# Antibody Fv variants against a BrnT family toxin

The target is a BrnT family toxin from Pseudomonadota.

Target sequence: MSRTLSSLNIGYDPVKHERNTLQRNIPFSMVSAFEFDSALIVVDDRQDYGEIREAAIGFIGERVHVLIFTIRAETLWVISLRKANKREIRRYVDYLEEND

Starting Fv, numbered sequentially along each chain: VH: EVQLVESGGGVVQPGGSLRLSCAVSGFTFKYHVMHWVRQAPGKGLDWVSLIKRGGGNTYYADSVKGRFTISRDSSKNSLYLQMNSLRTEDTALYYCAKETLDLDSDEVQSSLIWGQGTMVTVSS VL: DIQMTQSPSSLSASVGDRVTITCRASQSIDKALNWYQQKPGKAPKLLIYVASNLQSGVPSRFSGSGSGTDFTLTISSLQPEDFATYYCQQRNGNPVTFGPGTKVDIK

Here is the predicted structure of the unmutated complex.
């Protein structure tokens, strides 16, 4: 995907946002601080979602997160946001420390 | 291998300006947090500034805020420190440093890899 | 800001001695603490990361421990090449801060 993700509007379901805030203490509004320029981005093909979903592994502040999203017109639509687990953090750090 | 080479140090009068440079190699520059750390002769390590990865935010020690500006140019693999309104207490060896990410926990931690430094002397 | 202190500020010891250096943070930093060795005229060198992990190439006589606010660096059997100043460093947030250093001299 050649489009600059950080320039898109952020959209999300308010009910999912509230649930994620209560259950994880991670409001979807935190995506505005997600560091897309250094993120590892892959297509999320675990299921047929009826749309293209992508996973971004990257920093919000000092913590690595996994953002699942889809693009709808000019909007980055947040599907889920959570802290990365140990395996995901290792994958991401290996990606960052790789020589070009 | 990671290499960090500082340059641009020298002798200036109080109130003067200098621009320090750090040429980097051996890693993808834009993906890493970079720091300036200084050490006055015979004294300890004194953190100056950092720039976050990507087009990232900048942070400064209170003692230099408003006078120093950290920046990077990824196309030139160079980190910069613009130092204005210099004071005698800014006299120090200035190190460029790269954060390396460490994975011993469920959370990412970091540590520094250092260059050899460039000397800045501010004297009347 | 997180203040870092070290104790002692300096010490003298003989080759073969066990040396312990302490570092204290003004608030909990979990395990976000690194130890650096600096020899005269040289850049600092990483010894220990994340409180207790030995950096590659660092001799096993070096060890680190602690979490929260209290941390130690131990040299189990001091060698002549360990004559240096040792700094702790926290990276739990911004700004980054260093301890004032502990100078280790050989008796």
């Amino acid at each position: 995907m050649s489009r600059t993700l950080s320039s898109l509007n952020i959209g999300y379901d308010p009910v999912k946002h509230e649930r994620n805030t209560l259950q994880r203490n991670i409001p979807f509004s935190m995506v505005s601080a997600f560091e897309f320029d250094s993120a590892l981005i892959v297509v999320d093909d675990r299921q047929d979602y009826g749309e293209i979903r992508e996973a971004a592994i990257g920093f919000i502040g000092e913590r690595v997160h996994v953002l699942i999203f889809t693009i709808r017109a000019e909007t980055l639509w947040v599907i889920s946001l959570r802290k990365a687990n140990k395996r995901e953090i290792r994958r991401y750090v290996d990606y960052l420390e790789e020589n070009d | 291998e990671v290499q960090l080479v500082e340059s641009g140090g020298g002798v200036v009068q109080p109130g003067g300006s200098l621009r320090l440079s750090c040429a980097v190699s051996g890693f993808t520059f834009k993906y890493h947090v970079m720091h300036w750390v200084r050490q006055a002769p015979g004294k300890g390590l004194d953190w100056v500034s950092l720039i976050k990865r990507g087009g990232g935010n900048t942070y400064y020690a209170d003692s230099v805020k408003g006078r120093f500006t950290i920046s990077r140019d990824s196309s030139k693999n160079s980190l910069y420190l613009q130092m204005n309104s210099l004071r005698t207490e800014d006299t120090a060896l200035y190190y460029c440093a790269k954060e390396t990410l460490d994975l011993d926990s469920d959370e990412v931690q970091s540590s520094l890899i250092w260059g050899q430094g460039t000397m800045v002397t501010v004297s009347s | 800001d997180i203040q870092m202190t070290q104790s002692p500020s300096s010490l003298s010891a003989s080759v073969g001695d066990r040396v312990t250096i302490t570092c204290r943070a003004s608030q909990s930093i979990d395990k976000a603490l690194n130890w650096y060795q600096q020899k005269p005229g040289k850049a600092p060198k990483l010894l220990i990361y994340v409180a207790s992990n030995l950096q590659s190439g660092v001799p096993s006589r070096f060890s680190g421990s602690g979490s929260g606010t209290d941390f130690t660096l131990t040299i189990s059997s001091l060698q002549p090449e360990d004559f240096a100043t040792y700094y702790c460093q926290q990276r739990n947030g911004n700004p980054v801060t260093f301890g004032p250093g502990t100078k280790v001299d050989i008796k």

All structures and binding outcomes described here are computed predictions, not measurements.

## 1. Light-chain R91H

Light-chain Arg91, in CDR-L3, forms a salt bridge with Glu62 in a target loop. After R91H, the predicted affinity is lower than that of the starting design, which remains the running best. The variant cannot be placed reliably on the target. Histidine is shorter than arginine and mostly uncharged, so it probably cannot sustain the salt bridge.

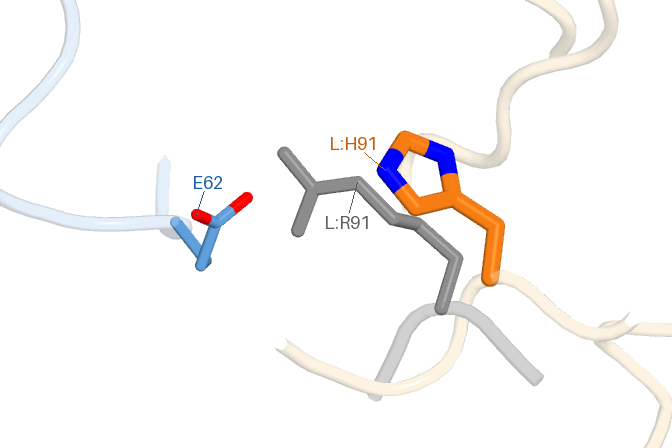
Light-chain R91H beside target Glu62, with the old side chain in gray, the new one in orange and target residues in blue. These views use one predicted model apiece and draw its polar contacts as dashes; the discussion ignores those that don't recur across predictions.

## 2. Heavy-chain Y31F

Heavy-chain Tyr31, in CDR-H1, rests against target Ser38, Tyr95 and Leu96 and hydrogen-bonds to Tyr95. Y31F is predicted to be strongly unfavorable for binding and is dropped. The binding geometry becomes uncertain. Because phenylalanine lacks only the hydroxyl, the result suggests that a polar tip matters here.

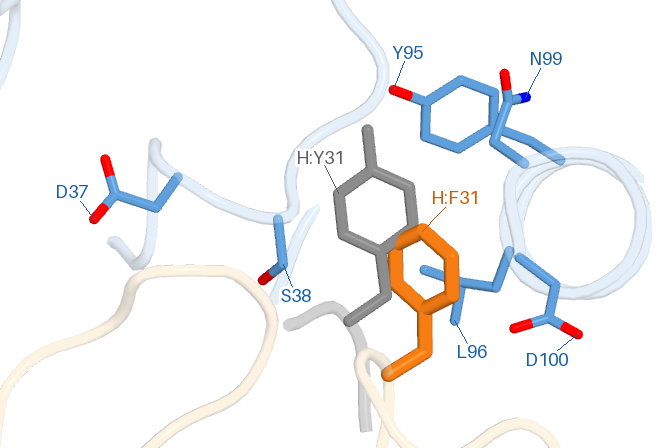
Heavy-chain Y31F near target Ser38, Tyr95 and Leu96.

## 3. Heavy-chain Y31F and V108A

This variant combines Y31F, at the Ser38, Tyr95 and Leu96 contact, with V108A in CDR-H3. Heavy-chain Val108 lies against hydrophobic target residues Phe59, Val64 and Val93. The pair seems to hurt predicted binding and is not kept. No dependable pose emerges, and the missing hydroxyl may again be responsible. The loss is smaller than with Y31F alone, so V108A adds no evident harm, although the contacts cannot explain the difference.

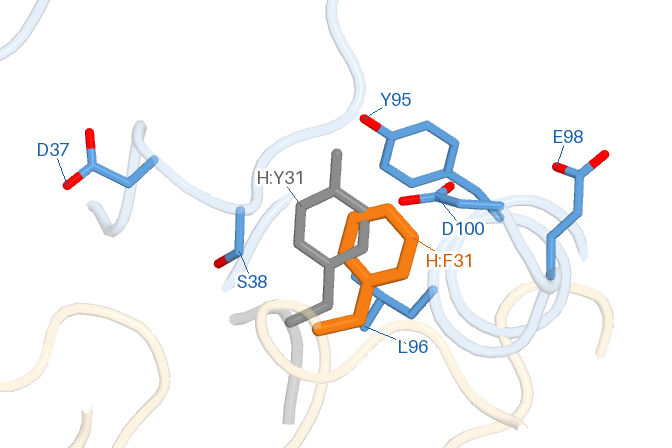
Heavy-chain Y31F near target Ser38, Tyr95 and Leu96, with the variant superimposed on the earlier design's pose.

## 4. Heavy-chain Y31P

Proline replaces heavy-chain Tyr31, the hydrogen-bond partner of target Tyr95. After Y31P, the modelled affinity is much lower, and the starting design stands. The complex is poorly defined. Proline has neither the reach nor the polar tip of tyrosine, and its rigid backbone may also distort CDR-H1.

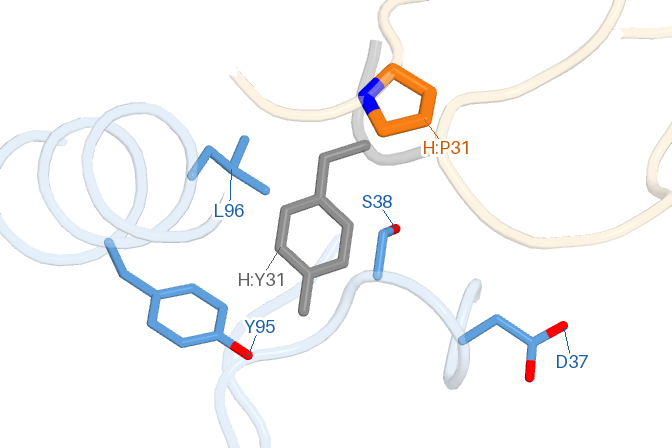
Heavy-chain Y31P with target Asp37, Ser38, Tyr95 and Leu96.

## 5. Heavy-chain G54F and L103F

Heavy-chain Gly54, in CDR-H2, only grazes target Asp37, while Leu103, in CDR-H3, sits against Arg90 and Val93 on a target helix. Together, G54F and L103F are computed to be strongly unfavorable for binding and are discarded. The variant has no trustworthy placement. Either ring could crowd the interface, and losing glycine could strain CDR-H2, but the two effects cannot be separated.

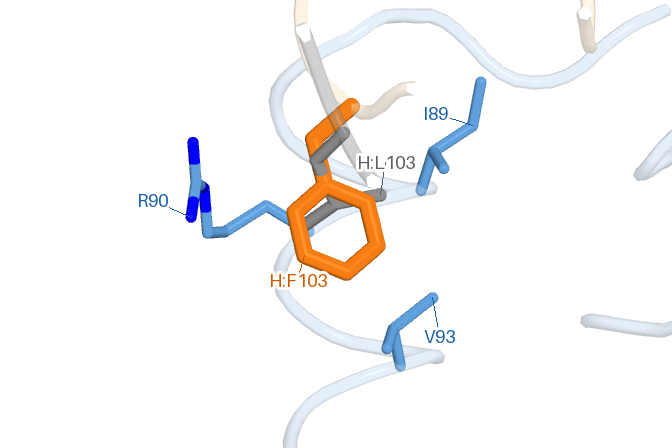
Heavy-chain L103F beside target Ile89, Arg90 and Val93.

## 6. Heavy-chain K52R

Heavy-chain Lys52, in CDR-H2, forms a salt bridge with target Glu62. K52R seems to help predicted binding, and this variant becomes the running best. Arg52 keeps the Glu62 bridge, adds one to Glu35 and hydrogen-bonds to the backbone of Gly61. Its broad guanidinium group can donate hydrogen bonds in several directions, which likely suits these neighboring acidic loops.

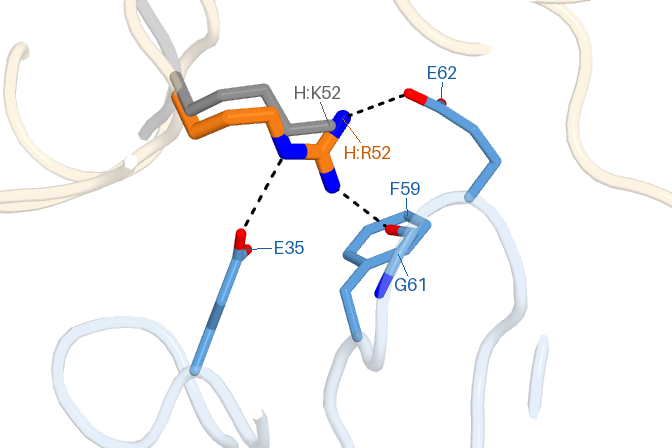
Heavy-chain K52R among target Glu35, Phe59, Gly61 and Glu62.

## 7. Heavy-chain Y31K

On the K52R background, lysine replaces heavy-chain Tyr31, which contacts target Ser38, Tyr95 and Leu96. After Y31K, the predicted affinity is about the same, and the running best retains tyrosine. Lys31 lies along Tyr95 and Leu96, hydrogen-bonds to the Tyr95 backbone and forms a salt bridge with Asp100. A ring therefore seems dispensable. Tyrosine and lysine both carry a hydrogen-bond donor on a long nonpolar body, which phenylalanine and proline do not.

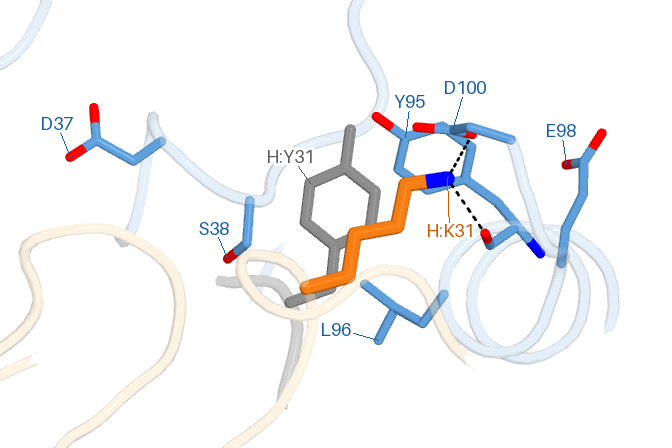
Heavy-chain Y31K near target Ser38, Tyr95, Leu96 and Asp100.

## 8. Heavy-chain L101F

Heavy-chain Leu101, in CDR-H3, nestles against target Phe59 and Val93, and its backbone hydrogen-bonds to Glu97. L101F is modelled as unfavorable for binding and is not carried forward. The Fv adopts a different pose, in which Phe101 contacts target Val42 and makes a backbone hydrogen bond to Arg46. The shift suggests that a rigid ring fits poorly in the space leucine occupies.

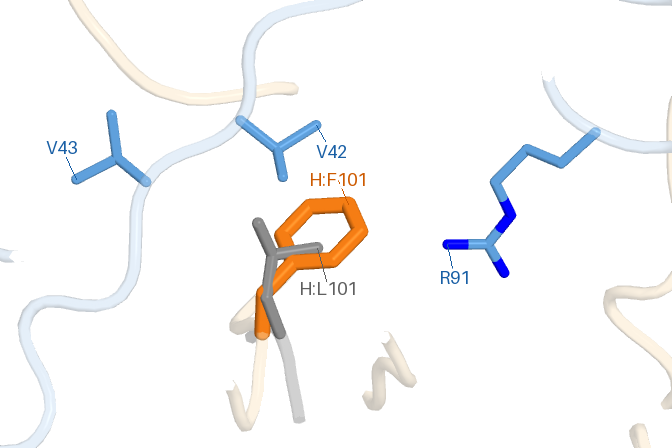
Heavy-chain L101F near target Val42, Val43 and Arg91, with the old binder superimposed on the new pose.

## 9. Heavy-chain H32Y

Heavy-chain His32, in CDR-H1, hydrogen-bonds to the backbone of target Leu96. H32Y appears to help binding in the prediction and joins K52R in the running best.

Tyr32 makes only light contact with target Leu96, Glu97 and Asp100, but its surroundings change. The heavy-chain Thr28 backbone gains a hydrogen bond to Asp100, and Leu101 now reaches Leu96. Meanwhile, heavy-chain Tyr31 loses its packing against Tyr95, and both the Lys98 salt bridge and the Leu101 backbone hydrogen bond to target Glu97 disappear. The benefit may come from a resettling of the target's C-terminal end, though these mixed changes do not clearly explain it.

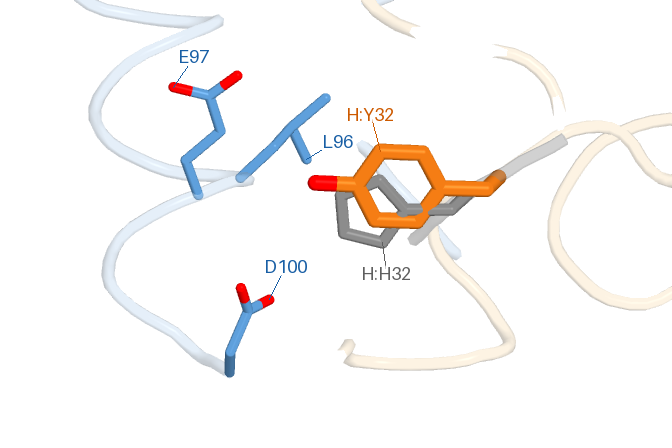
Heavy-chain H32Y beside target Leu96, Glu97 and Asp100.

## 10. Heavy-chain R52F

Heavy-chain Arg52 lies against target Glu35, forms salt bridges with Glu35 and Glu62, and hydrogen-bonds to the Gly61 backbone. After R52F, the expected affinity is far lower, so arginine stays. The prediction yields no credible arrangement of the complex. Phenylalanine offers the carboxylates neither charge nor hydrogen bonds, consistent with a site that accepts lysine and prefers arginine.

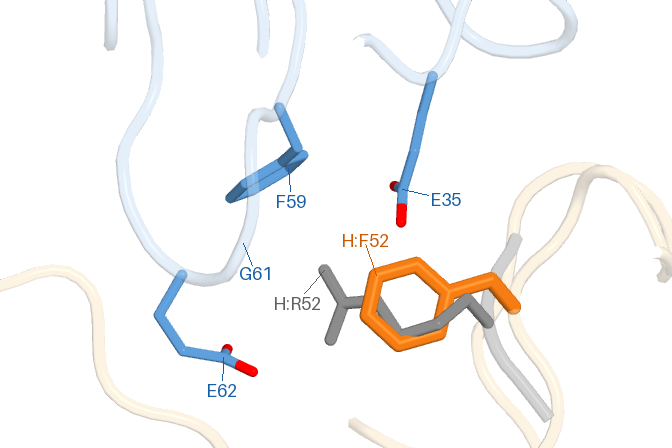
Heavy-chain R52F near target Glu35, Gly61 and Glu62, with the variant superimposed on the earlier design's pose.

## 11. Heavy-chain L103I and D106E

Both edits lie in CDR-H3. Heavy-chain Leu103 contacts target Arg90 and Val93, while Asp106 only brushes Arg63, Lys86 and Ile89. L103I with D106E is predicted to be favorable for binding, and both enter the running best.

Ile103 keeps the leucine's contacts and adds target Ile89. Glu106 lies against Asn85 and Lys86 and makes a backbone hydrogen bond to Arg63. Isoleucine may fit the helix face more closely, and the longer glutamate may reach farther into a basic region. Neither edit is tested alone, so the gain belongs to the pair.

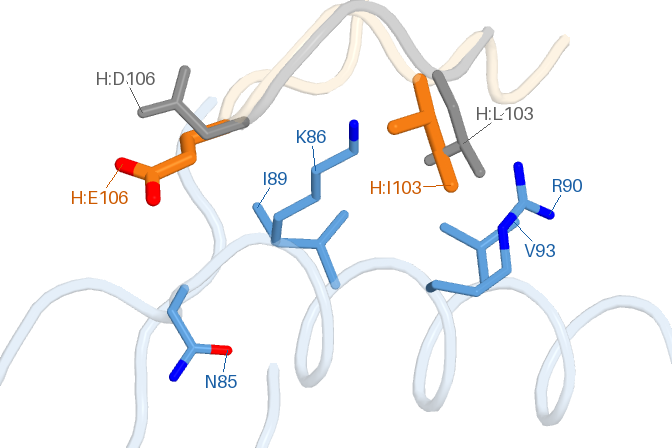
Heavy-chain L103I and D106E with target Asn85, Lys86, Ile89, Arg90 and Val93.

## 12. Heavy-chain I103V

Heavy-chain Ile103 covers target Ile89, Arg90 and Val93. I103V seems to hurt modelled binding severely and is set aside. Val103 touches the same residues, so the contacts do not account for the size of the loss. Being smaller than leucine or isoleucine, valine may fill the space against the helix less completely.

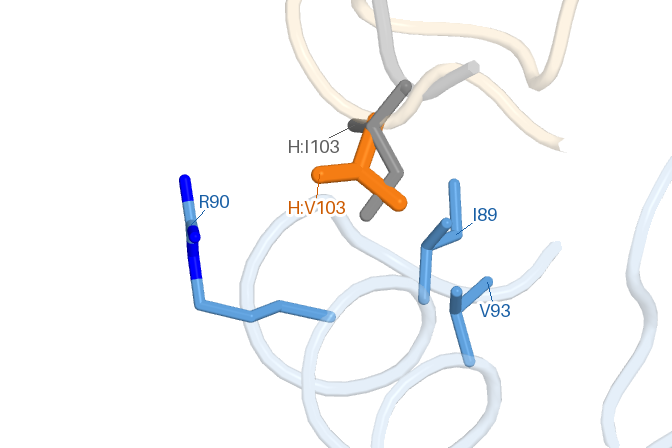
Heavy-chain I103V against target Ile89, Arg90 and Val93.

## 13. Heavy-chain R53H and V108W

Heavy-chain Arg53, in CDR-H2, forms a salt bridge with target Glu35 and leans on Ser38 and Phe59. Heavy-chain Val108 at this stage also contacts Phe59, on a target strand. After R53H and V108W, the computed affinity is much lower, and neither is kept. The position of the Fv is unresolved. Histidine probably gives up the salt bridge, and tryptophan may be too bulky, but either edit could dominate.

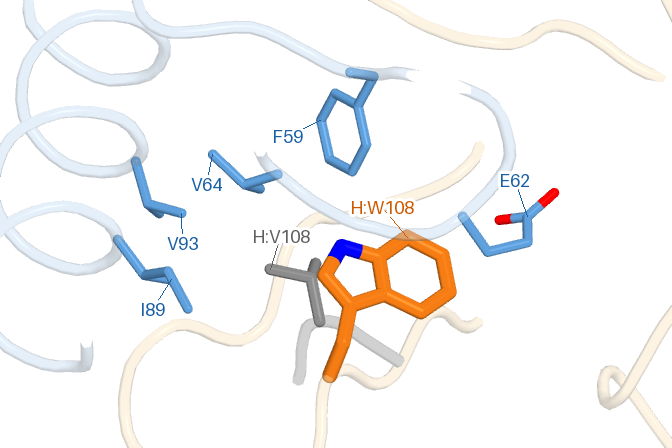
Heavy-chain V108W near target Phe59, Val64 and Val93, with the variant superimposed on the earlier design's pose.

## 14. Heavy-chain I103E

Glutamate replaces heavy-chain Ile103, which sits against target Ile89, Arg90 and Val93. I103E is expected to be strongly unfavorable for binding, and isoleucine is retained. No reliable binding mode is found. Although Arg90 could offer a countercharge, burying a carboxylate beside Ile89 and Val93 is probably costly, and target Asp94 is also nearby.

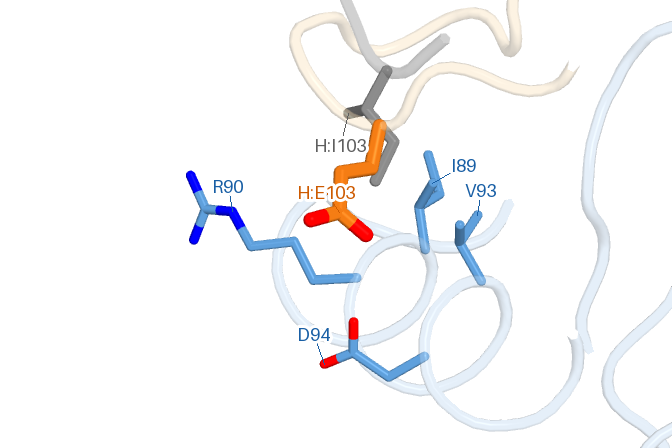
Heavy-chain I103E with target Ile89, Arg90, Val93 and Asp94.

## 15. Heavy-chain L101Y

Heavy-chain Leu101 now contacts a hydrophobic cluster of target Phe59, Val93 and Leu96. L101Y appears to hurt predicted binding substantially, leaving the running best unchanged. The variant does not settle convincingly on the target. As with phenylalanine, the ring likely fits badly, and tyrosine also brings a hydroxyl into nonpolar surroundings.

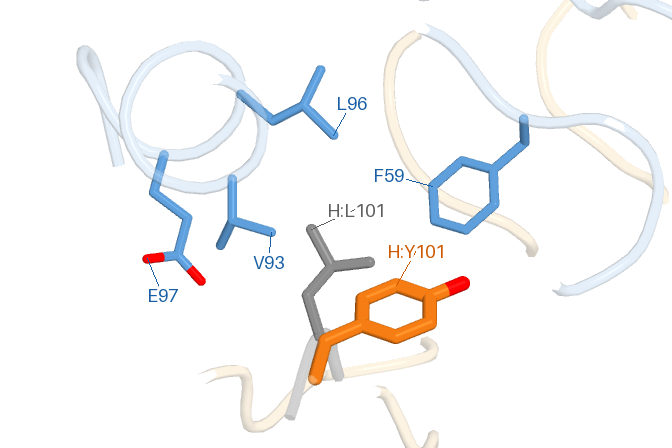
Heavy-chain L101Y near target Phe59, Val93 and Leu96, with the variant superimposed on the earlier design's pose.

## Final design

The best design overall is variant 11, which carries heavy-chain H32Y, K52R, L103I and D106E. It is predicted to bind far better than the starting design, with moderate confidence in the interface.

Final sequence: VH: EVQLVESGGGVVQPGGSLRLSCAVSGFTFKYYVMHWVRQAPGKGLDWVSLIRRGGGNTYYADSVKGRFTISRDSSKNSLYLQMNSLRTEDTALYYCAKETLDIDSEEVQSSLIWGQGTMVTVSS VL: DIQMTQSPSSLSASVGDRVTITCRASQSIDKALNWYQQKPGKAPKLLIYVASNLQSGVPSRFSGSGSGTDFTLTISSLQPEDFATYYCQQRNGNPVTFGPGTKVDIK

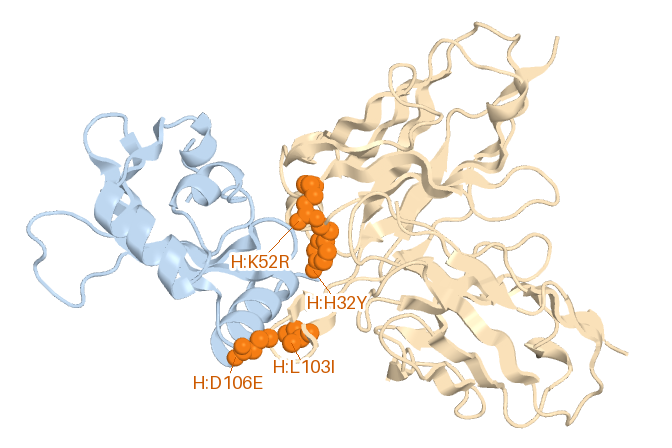
The whole final complex, with the target in pale blue, the binder in pale orange and side chains that differ from the start as orange spheres.

## What the target favors

At the acidic loops bearing target Glu35 and Glu62, the predictions favor long, positively charged side chains, supplied by heavy-chain Arg52 and Arg53 and light-chain Arg91. Heavy-chain Glu99 sits close to Glu62, a possible repulsion that remains untested.

On the hydrophobic surface formed by target Phe59, Ile89, Val93 and Leu96, they favor aliphatic residues of the right size: heavy-chain Leu101 and Ile103. Heavy-chain Val108 adds contact with Phe59, though its importance is less clear. Glu106, adopted together with Ile103, extends the interface to target Arg63, Asn85 and Lys86.

Near the target's C-terminus, they favor hydrogen-bonding side chains: tyrosine or lysine at heavy-chain position 31, and tyrosine at 32. In the final model, Tyr32 and the Thr28 backbone both hydrogen-bond to target Asp100.

The predictions argue against removing the positive charge at heavy-chain 52 or light-chain 91. They also disfavor phenylalanine or proline at heavy-chain 31, aromatic rings at 101, and a smaller or acidic side chain at 103.